Target, DNA endonuclease V from Synechococcus phage S-CAM3: MQIIDNFMPQDWHRQLCENVIDNPYFPWFDNKVLLAETAVEKRHNQHFCHLLYKEREVQSQNFPFFVPLFEKLNVDMIYRSQLNLTTCTSEIREFGYHIDNPLENDYMKYCKTAVYYINTCDGYTGFKDGRKVESVANRLCIFSSDLMHTSTTTTSERSRYVININYFGGELAQR
Parent binder, a 63-residue minibinder: MTLTLRESREVTDSDGDEVTARIFEPDDGAFALVSIRHEDGSAEPVPFDDIEEAREYIRENYQ

The predicted pose of the binder on its target:
């Protein structure tokens, strides 16, 4: 697991916030988390997404804006990428531990997951060993795609925004 | 775990567009992944049983 603060240039991050968070016309689509197991989890299972890349196709006219992020991440191949929005709740709710993609094929064990945190809030990415990676604006977290993790809601902001990237790539450049 | 880049070359697809074809392989050679990188920055893995099948795929589909 690797955590890097201030990952992107500040100007790029500011433009991201303007285009996504501060843009009332940015499109969001309802996307359920499949691992919800209780009625309470089902009521909090609603989150929204904006697909960037899926099933060998670019899914958004916004994709070119994110290319600098993928380049800095040293992405060789994208498996799937999307932005996620979760809403504020009265207390932090976890969506449930999962892996993003099935590990049925030998090559998928080489897949990496990166989470780029757009805004700072009390939400996090949680892991089975009890580690939590807090949402901090312009933070990047990289982990192996076979590592079970959960996303959360927030109590401190109107919404929690992240970029999820499932990819194949080399190690990050030094610096 | 990472995959090793074995081959990288510029090729032309059936529409006449220039793309980058790459072959990645684990150290033990258990499989190969072909990556076709397009001008928009997208590149998706295409799996093969070995590097020879990956080479054949590129030869048959690209110039």
């Amino acid at each position: 697991m690797q955590i890097i603060d201030n990952f992107m240039p500040q100007d790029w991050h500011r433009q991201l916030c303007e285009n996504v968070i501060d843009n009332p016309y940015f499109p969001w689509f309802d996307n359920k988390v499949l691992l919800a197991e209780t009625a309470v989890e089902k009521r909090h299972n609603q989150h929204f997404c904006h697909l960037l890349y899926k099933e060998r196709e670019v899914q958004s006219q916004n994709f070119p804006f994110f290319v600098p992020l993928f380049e800095k991440l040293n992405v060789d191949m994208i498996y799937r990428s999307q932005l996620n929005l979760t809403t504020c709740t009265s207390e932090i709710r976890e969506f449930g531990y999962h892996i993003d993609n099935p590990l049925e094929n030998d090559y998928m064990k080489y897949c990496k997951t990166a989470v780029y945190y757009i805004n700072t809030c009390d939400g996090y990415t949680g892991f089975k060993d009890g580690r939590k990676v807090e949402s901090v604006a312009n933070r990047l977290c990289i982990f192996s795609s076979d590592l079970m993790h959960t996303s959360t809601t927030t109590t401190s902001e109107r919404s929690r925004y992240v970029i999820n990237i499932n990819y194949f790539g080399g190690e990050l450049a030094q610096r | 775990m990472t995959l090793t880049l074995r081959e990288s070359r510029e090729v032309t697809d059936s529409d006449g567009d220039e793309v980058t074809a790459r072959i990645f392989e684990p150290d033990d050679g258990a499989f190969a992944l072909v990556s076709i990188r397009h001008e928009d920055g997208s590149a998706e893995p295409v799996p093969f049983d070995d590097i020879e099948e990956a080479r054949e795929y590129i030869r048959e589909n690209y110039q």

The structures and the direction of every binding change below were computed, and no measurement has confirmed them.

## R37A + E44H + P45S

When R37A + E44H + P45S was introduced into the parent, predicted binding to the target weakened. In the parent, three strand residues of the binder did distinct jobs: the Arg37 side chain hydrogen-bonded to the backbone of target Val75 and Asp76, Glu44 formed a salt bridge with target Arg56, and Pro45 packed against target Met77 and Phe168. None of the replacements could be placed reliably. Losing the negative charge opposite Arg56 may have contributed, but the three effects can't be separated. The parent stayed unchanged.

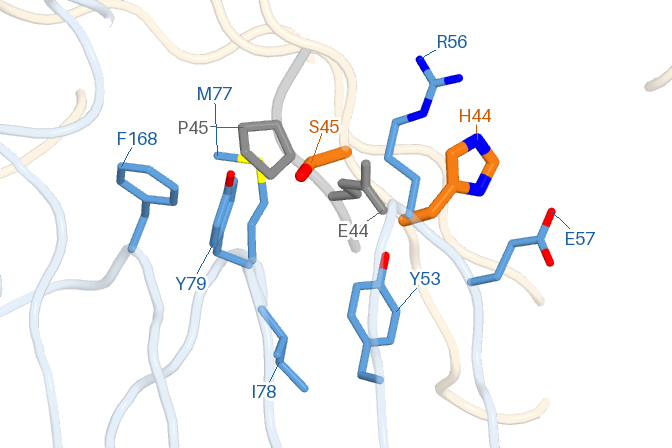
Close-up of E44H and P45S, with the old side chains in gray, the new ones in orange and target residues, including Arg56, Met77 and Phe168, in blue. The close-ups each come from a single predicted structure, whose polar contacts are dashed; the text counts only contacts that most of the models share.

## L33F + S35Y + R37A

With L33F + S35Y + R37A in place, the parent was predicted to remain the better binder of the target. Leu33 had packed against target Met77, Tyr107 and Phe168, and its strand neighbor Ser35 against Met77. The modelled positions of the new residues were too uncertain to read contacts from. Two larger aromatic side chains may have crowded this surface, though the loss of Arg37 is an equally open explanation. The parent was kept.

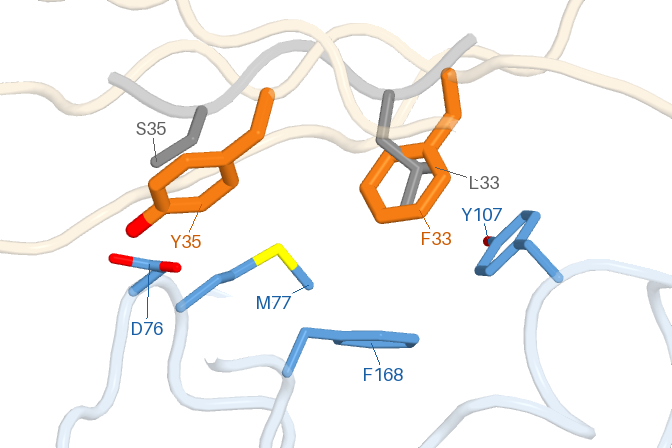
Close-up of L33F and S35Y, with target residues Asp76, Met77, Tyr107 and Phe168.

## L3E

Engineered into the parent, the L3E substitution was predicted to loosen binding to the target. Leu3 sits in a loop near the binder's start, where it packed against target Tyr110, on a helix. Glu3 had no dependable placement. As a single substitution, this is easier to interpret: a charged side chain probably suited the contact with an aromatic ring less well than a greasy one. Leu3 stayed.

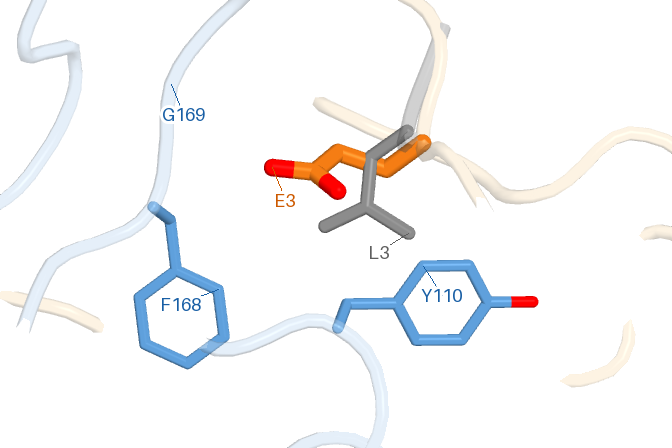
Close-up of L3E, with target residues Tyr110, Phe168 and Gly169.

## M1R + T2H + P45V

The M1R + T2H + P45V variant was predicted to engage the target far more strongly than the parent did. Met1 had only packed against target Lys109 and Tyr110. Arg1 kept that packing, and its side chain added a salt bridge with target Asp146 and a hydrogen bond to the backbone of Lys109. Residue 2 made only marginal contact before and after. Val45 still packed against Met77 and Phe168, and also reached Tyr79. Elsewhere, binder Val46 and Tyr57 gained contacts with Arg56, while Arg37 kept its bond to Val75 but lost the one to Asp76.

The new pairing of opposite charges at Arg1 is a plausible contributor, but no variant isolated it. All three substitutions were carried forward into the new parent.

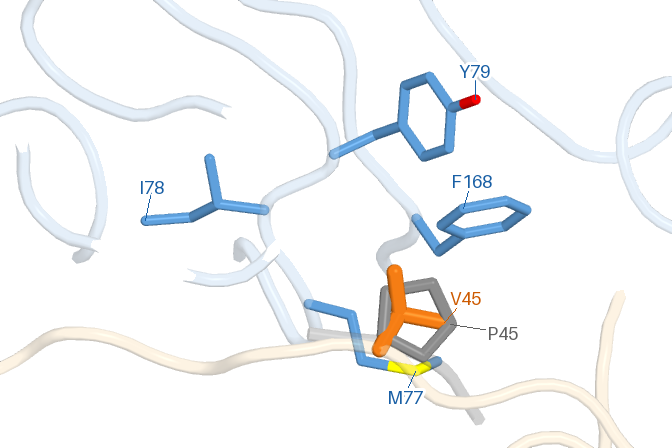
Close-up of P45V, with target residues Met77, Ile78, Tyr79 and Phe168.

## G29K

The read on G29K was probably a gain in affinity, a plain one by prediction. Residue 29 lies in a binder loop and had no lasting contact with the target, either as glycine or as lysine. The contacts therefore don't explain the gain. G29K joined the parent all the same.

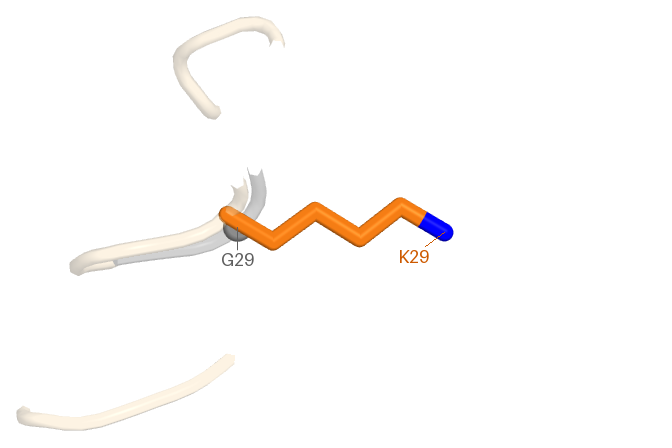
Close-up of G29K, with no target residue close enough to be drawn.

## D17N + A43V + E44Q

When D17N + A43V + E44Q was introduced into the parent, predicted binding to the target weakened greatly. Asp17 had no steady contact with the target. Ala43 paired with target Ile78 through a backbone-to-backbone hydrogen bond, and Glu44 held its salt bridge with Arg56. The model gave no trustworthy position for any of the three new residues. Glutamine is neutral, so the charge pairing with Arg56 could not survive, but this variant alone can't say how much that mattered. The parent was retained.

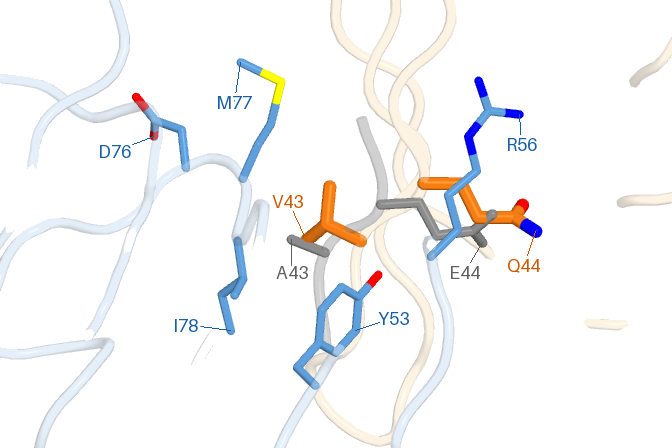
Close-up of A43V and E44Q, with target residues including Arg56, Met77 and Ile78.

## G41D + A43V + E44Q

With G41D + A43V + E44Q in place, the parent was predicted to remain much the better binder of the target. Two of these substitutions had just been tried together. The third changed Gly41, a strand residue that lightly brushed target Phe63, Val67 and Ile78. Again, the new side chains could not be located with confidence. Aspartate would bring charge toward a mostly greasy patch, a possible handicap that can't be separated from the other two changes. Nothing was carried forward.

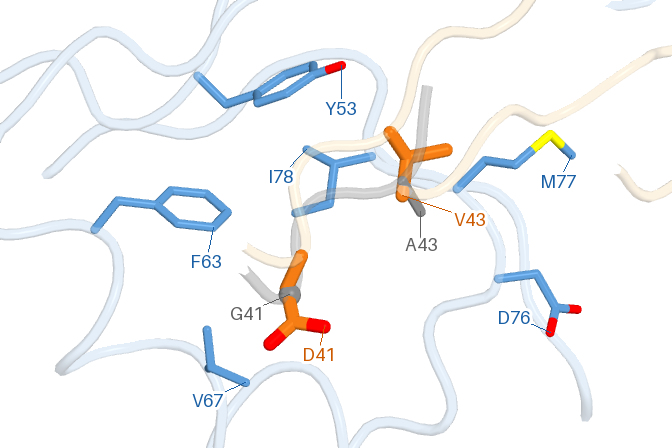
Close-up of G41D and A43V, with target residues including Phe63, Val67 and Ile78.

## H2L + G41V + V45W

Engineered into the parent, H2L + G41V + V45W was predicted to loosen binding to the target. This happened despite several new contacts. Trp45 kept the packing of Val45 on Met77, Tyr79 and Phe168, and added Arg56, Tyr107 and a side-chain hydrogen bond to the backbone of Ile78. Val41 packed against Phe70, while Leu2 touched Tyr110 as slightly as His2 had.

There were losses too: Ala43 no longer paired with Ile78, and Ser35 lost its hydrogen bond to the backbone of Asp76. Tryptophan's bulk may have cost the strand pairing more than its extra surface returned. The parent stood.

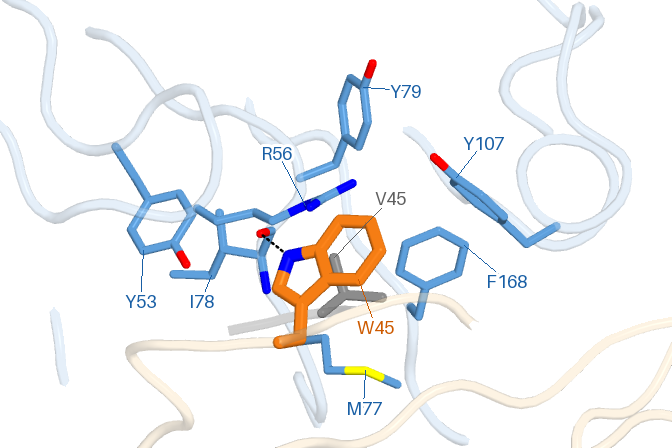
Close-up of V45W, with target residues including Arg56, Ile78, Tyr79 and Phe168.

## R1Y + A43P + E44D

The R1Y + A43P + E44D variant was predicted to engage the target far less strongly than the parent did. It altered the Arg1 salt bridge with Asp146, the Ala43 backbone pairing with Ile78 and the Glu44 salt bridge with Arg56 all at once. No new contacts could be assigned with confidence. Proline lacks the backbone N-H that strands use for pairing, so A43P was a likely source of trouble, though not a proven one. The parent was unchanged.

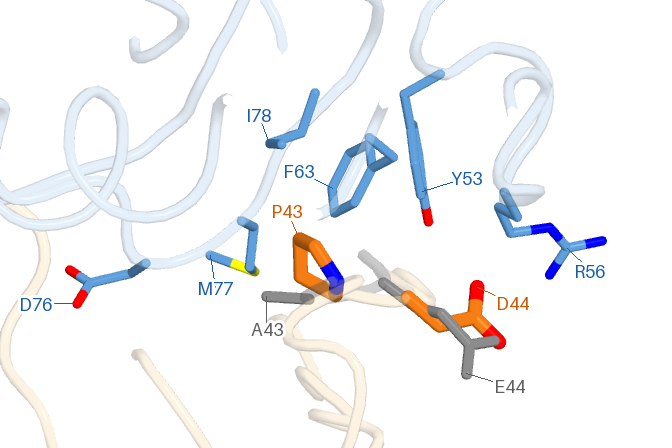
Close-up of A43P and E44D, with target residues including Tyr53, Arg56 and Ile78.

## E44Q

The read on E44Q was probably a loss in affinity, and a large one by prediction. Here the substitution stood alone, and its contacts were clear. Gln44 still packed against Arg56, and its side chain hydrogen-bonded to that residue's backbone, but the salt bridge was gone. Binder Tyr57 also lost its hydrogen bond to Arg56. Since glutamine is close to glutamate in size, the missing negative charge is the likeliest reason. Glu44 stayed.

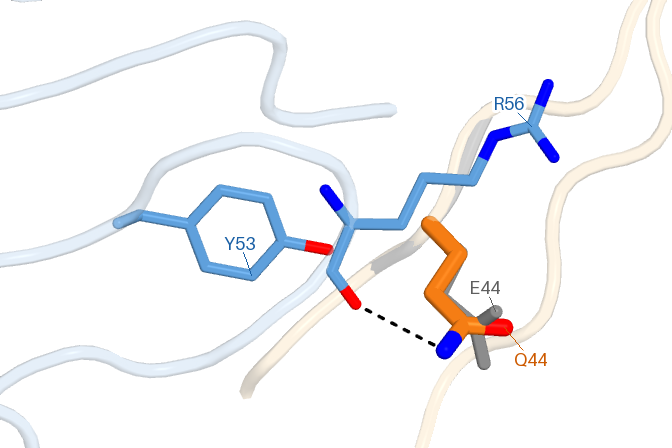
Close-up of E44Q, with target residues Tyr53 and Arg56.

## L3A + F24H + R37F

When L3A + F24H + R37F was introduced into the parent, predicted binding to the target weakened greatly. Leu3 had packed against Tyr110, strand residue Phe24 against Asp76 and Met77, and the Arg37 side chain had hydrogen-bonded to the backbone of Val75. The replacements had no reliable placement. Alanine offers less greasy surface than leucine, and histidine is more polar than phenylalanine, so weaker packing is a reasonable suspicion. The parent was kept.

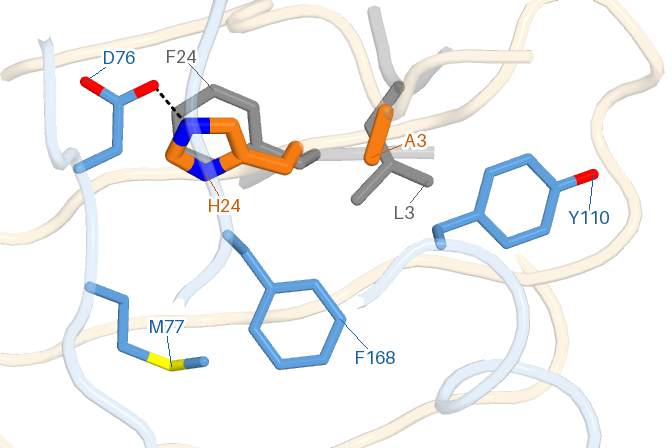
Close-up of L3A and F24H, with target residues Asp76, Met77, Tyr110 and Phe168.

## R1L + R37E + E44N

With R1L + R37E + E44N in place, the parent was predicted to remain much the better binder of the target. Leu1 kept the packing on Lys109 and Tyr110 but lost the salt bridge with Asp146 and the hydrogen bond to the backbone of Lys109. Glu37 made no steady contact. Asn44 packed against Arg56 without a salt bridge. Leu3 gained packing on Phe168, which evidently did not compensate. The shared theme was lost polar and charged contacts, though their separate costs are unknown. The parent stood.

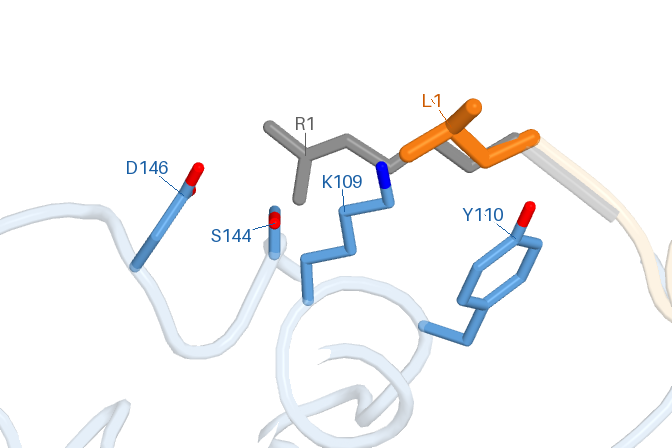
Close-up of R1L, with target residues Lys109, Tyr110, Ser144 and Asp146.

## S35K + E44R + V45Y

Engineered into the parent, S35K + E44R + V45Y was predicted to loosen binding to the target greatly. Ser35 had hydrogen-bonded to the backbone of Asp76 and packed against Met77, next to the Glu44 and Val45 contacts already described. The new arrangement was too uncertain to interpret in detail. Arg44 would place a positive charge near the positive Arg56, a probable source of repulsion. None of the three was kept.

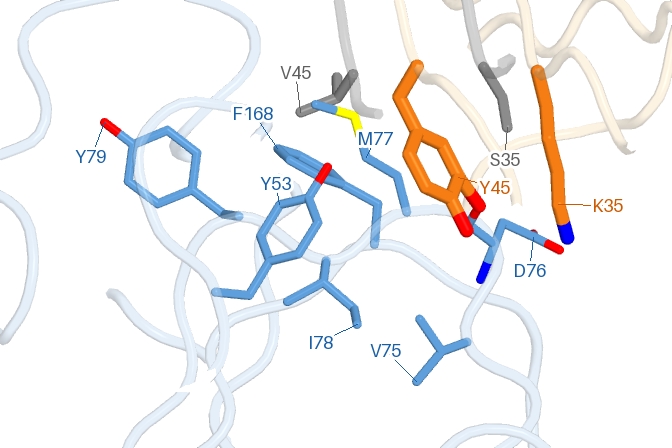
Close-up of S35K and V45Y, with target residues including Asp76, Met77, Tyr79 and Phe168.

## L3V + P26S + P47S

The L3V + P26S + P47S variant was predicted to engage the target far less strongly than the parent did. Leu3 and Pro26 had both packed against Tyr110, and Pro47 against Tyr107. The modelled contacts of their replacements could not be trusted. All three new side chains are smaller, so reduced packing against these two tyrosines may be the cause. The parent was unchanged.

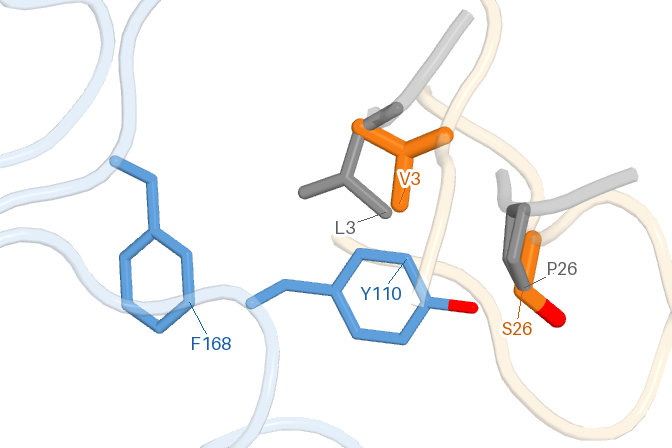
Close-up of L3V and P26S, laid onto the earlier design's pose, with target residues Tyr110 and Phe168.

## L3I + R37V + V45W

The read on L3I + R37V + V45W was probably a loss in affinity. Ile3 kept Tyr110 and added Phe168, and Trp45 made the same broad set of contacts as in its earlier trial. Against that, Val37 lost the hydrogen bond to the backbone of Val75, Arg1 lost its salt bridge with Asp146, and Leu33 no longer packed against Phe168. Added greasy surface apparently did not make up for the lost polar contacts. The parent stayed.

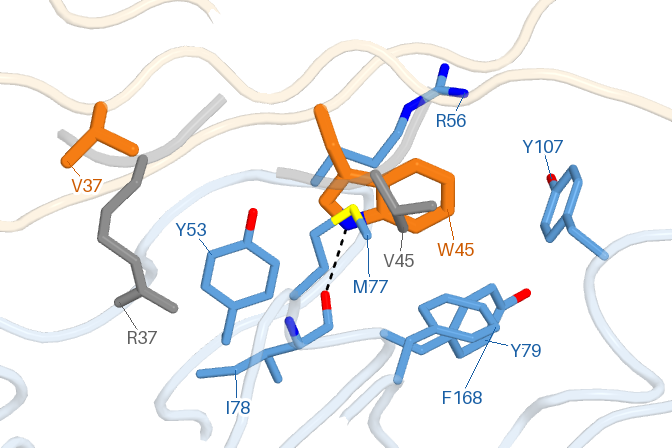
Close-up of R37V and V45W, with target residues including Arg56, Ile78, Tyr107 and Phe168.

## F24A + G41N + E44F

When F24A + G41N + E44F was introduced into the parent, predicted binding to the target weakened greatly. Phe24's packing on Asp76 and Met77, Gly41's light touch and Glu44's salt bridge were all put at stake, and no replacement settled into a dependable position. Phenylalanine can't form a salt bridge with Arg56, which probably hurt, although the other two changes may have added to the loss. The parent was retained.

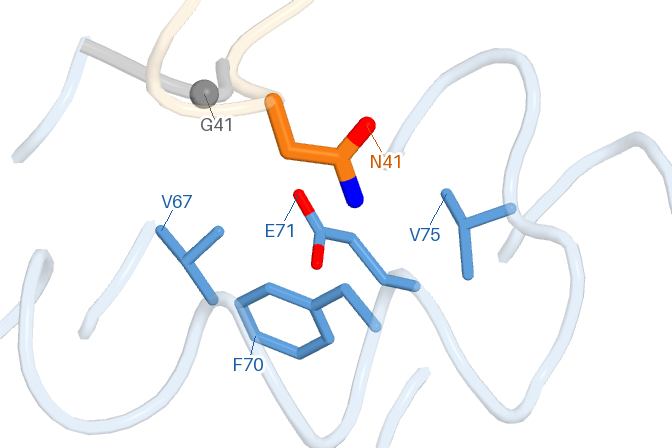
Close-up of G41N, with target residues Val67, Phe70, Glu71 and Val75.

## A43V

With A43V in place, the parent was predicted to remain much the better binder of the target. This time the substitution was alone, so the large loss belonged to it. Ala43's backbone paired with that of Ile78. Val43 had no confident placement, so the exact fault is hidden, but the bulkier side chain may have disturbed that close pairing. Ala43 stayed.

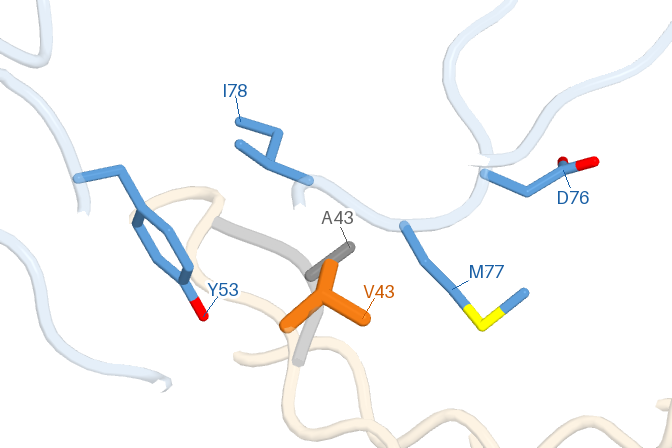
Close-up of A43V, with target residues Tyr53, Asp76, Met77 and Ile78.

## What this target wants from a binder

The best design carried M1R, T2H, G29K and P45V, and was predicted to bind far more strongly than the starting one: RHLTLRESREVTDSDGDEVTARIFEPDDKAFALVSIRHEDGSAEVVPFDDIEEAREYIRENYQ

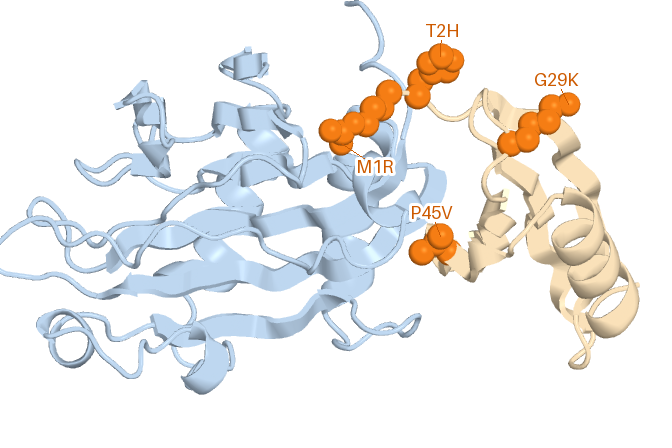
The whole final complex, with the target in pale blue, the binder in pale orange and the side chains that differ from the start as orange spheres.

The predictions most clearly favor glutamate at binder position 44, facing target Arg56. Neutral glutamine alone was costly, and every other replacement tried there came in a losing combination. They also favor a small alanine at position 43, where the backbone pairs with Ile78; valine alone was costly, and proline fared badly in company.

Position 3 wants a greasy side chain against Tyr110. Glutamate alone weakened binding, while alanine, valine and isoleucine were tried only alongside other changes. At position 45, valine suits the patch formed by Met77, Tyr79 and Phe168. Tryptophan gained contacts there, yet both variants carrying it lost.

Arginine at position 1 can reach Asp146, and arginine at position 37 can bond to the backbone of Val75. Both look worth keeping, though neither was tested alone. The same caution covers Phe24, Pro26, Leu33, Ser35, Gly41 and Pro47, whose replacements all lost in groups. Lysine at position 29 was favored for reasons the contacts don't show.

Above all, the predictions favor keeping the charge pairing and strand pairing intact before adding bulk.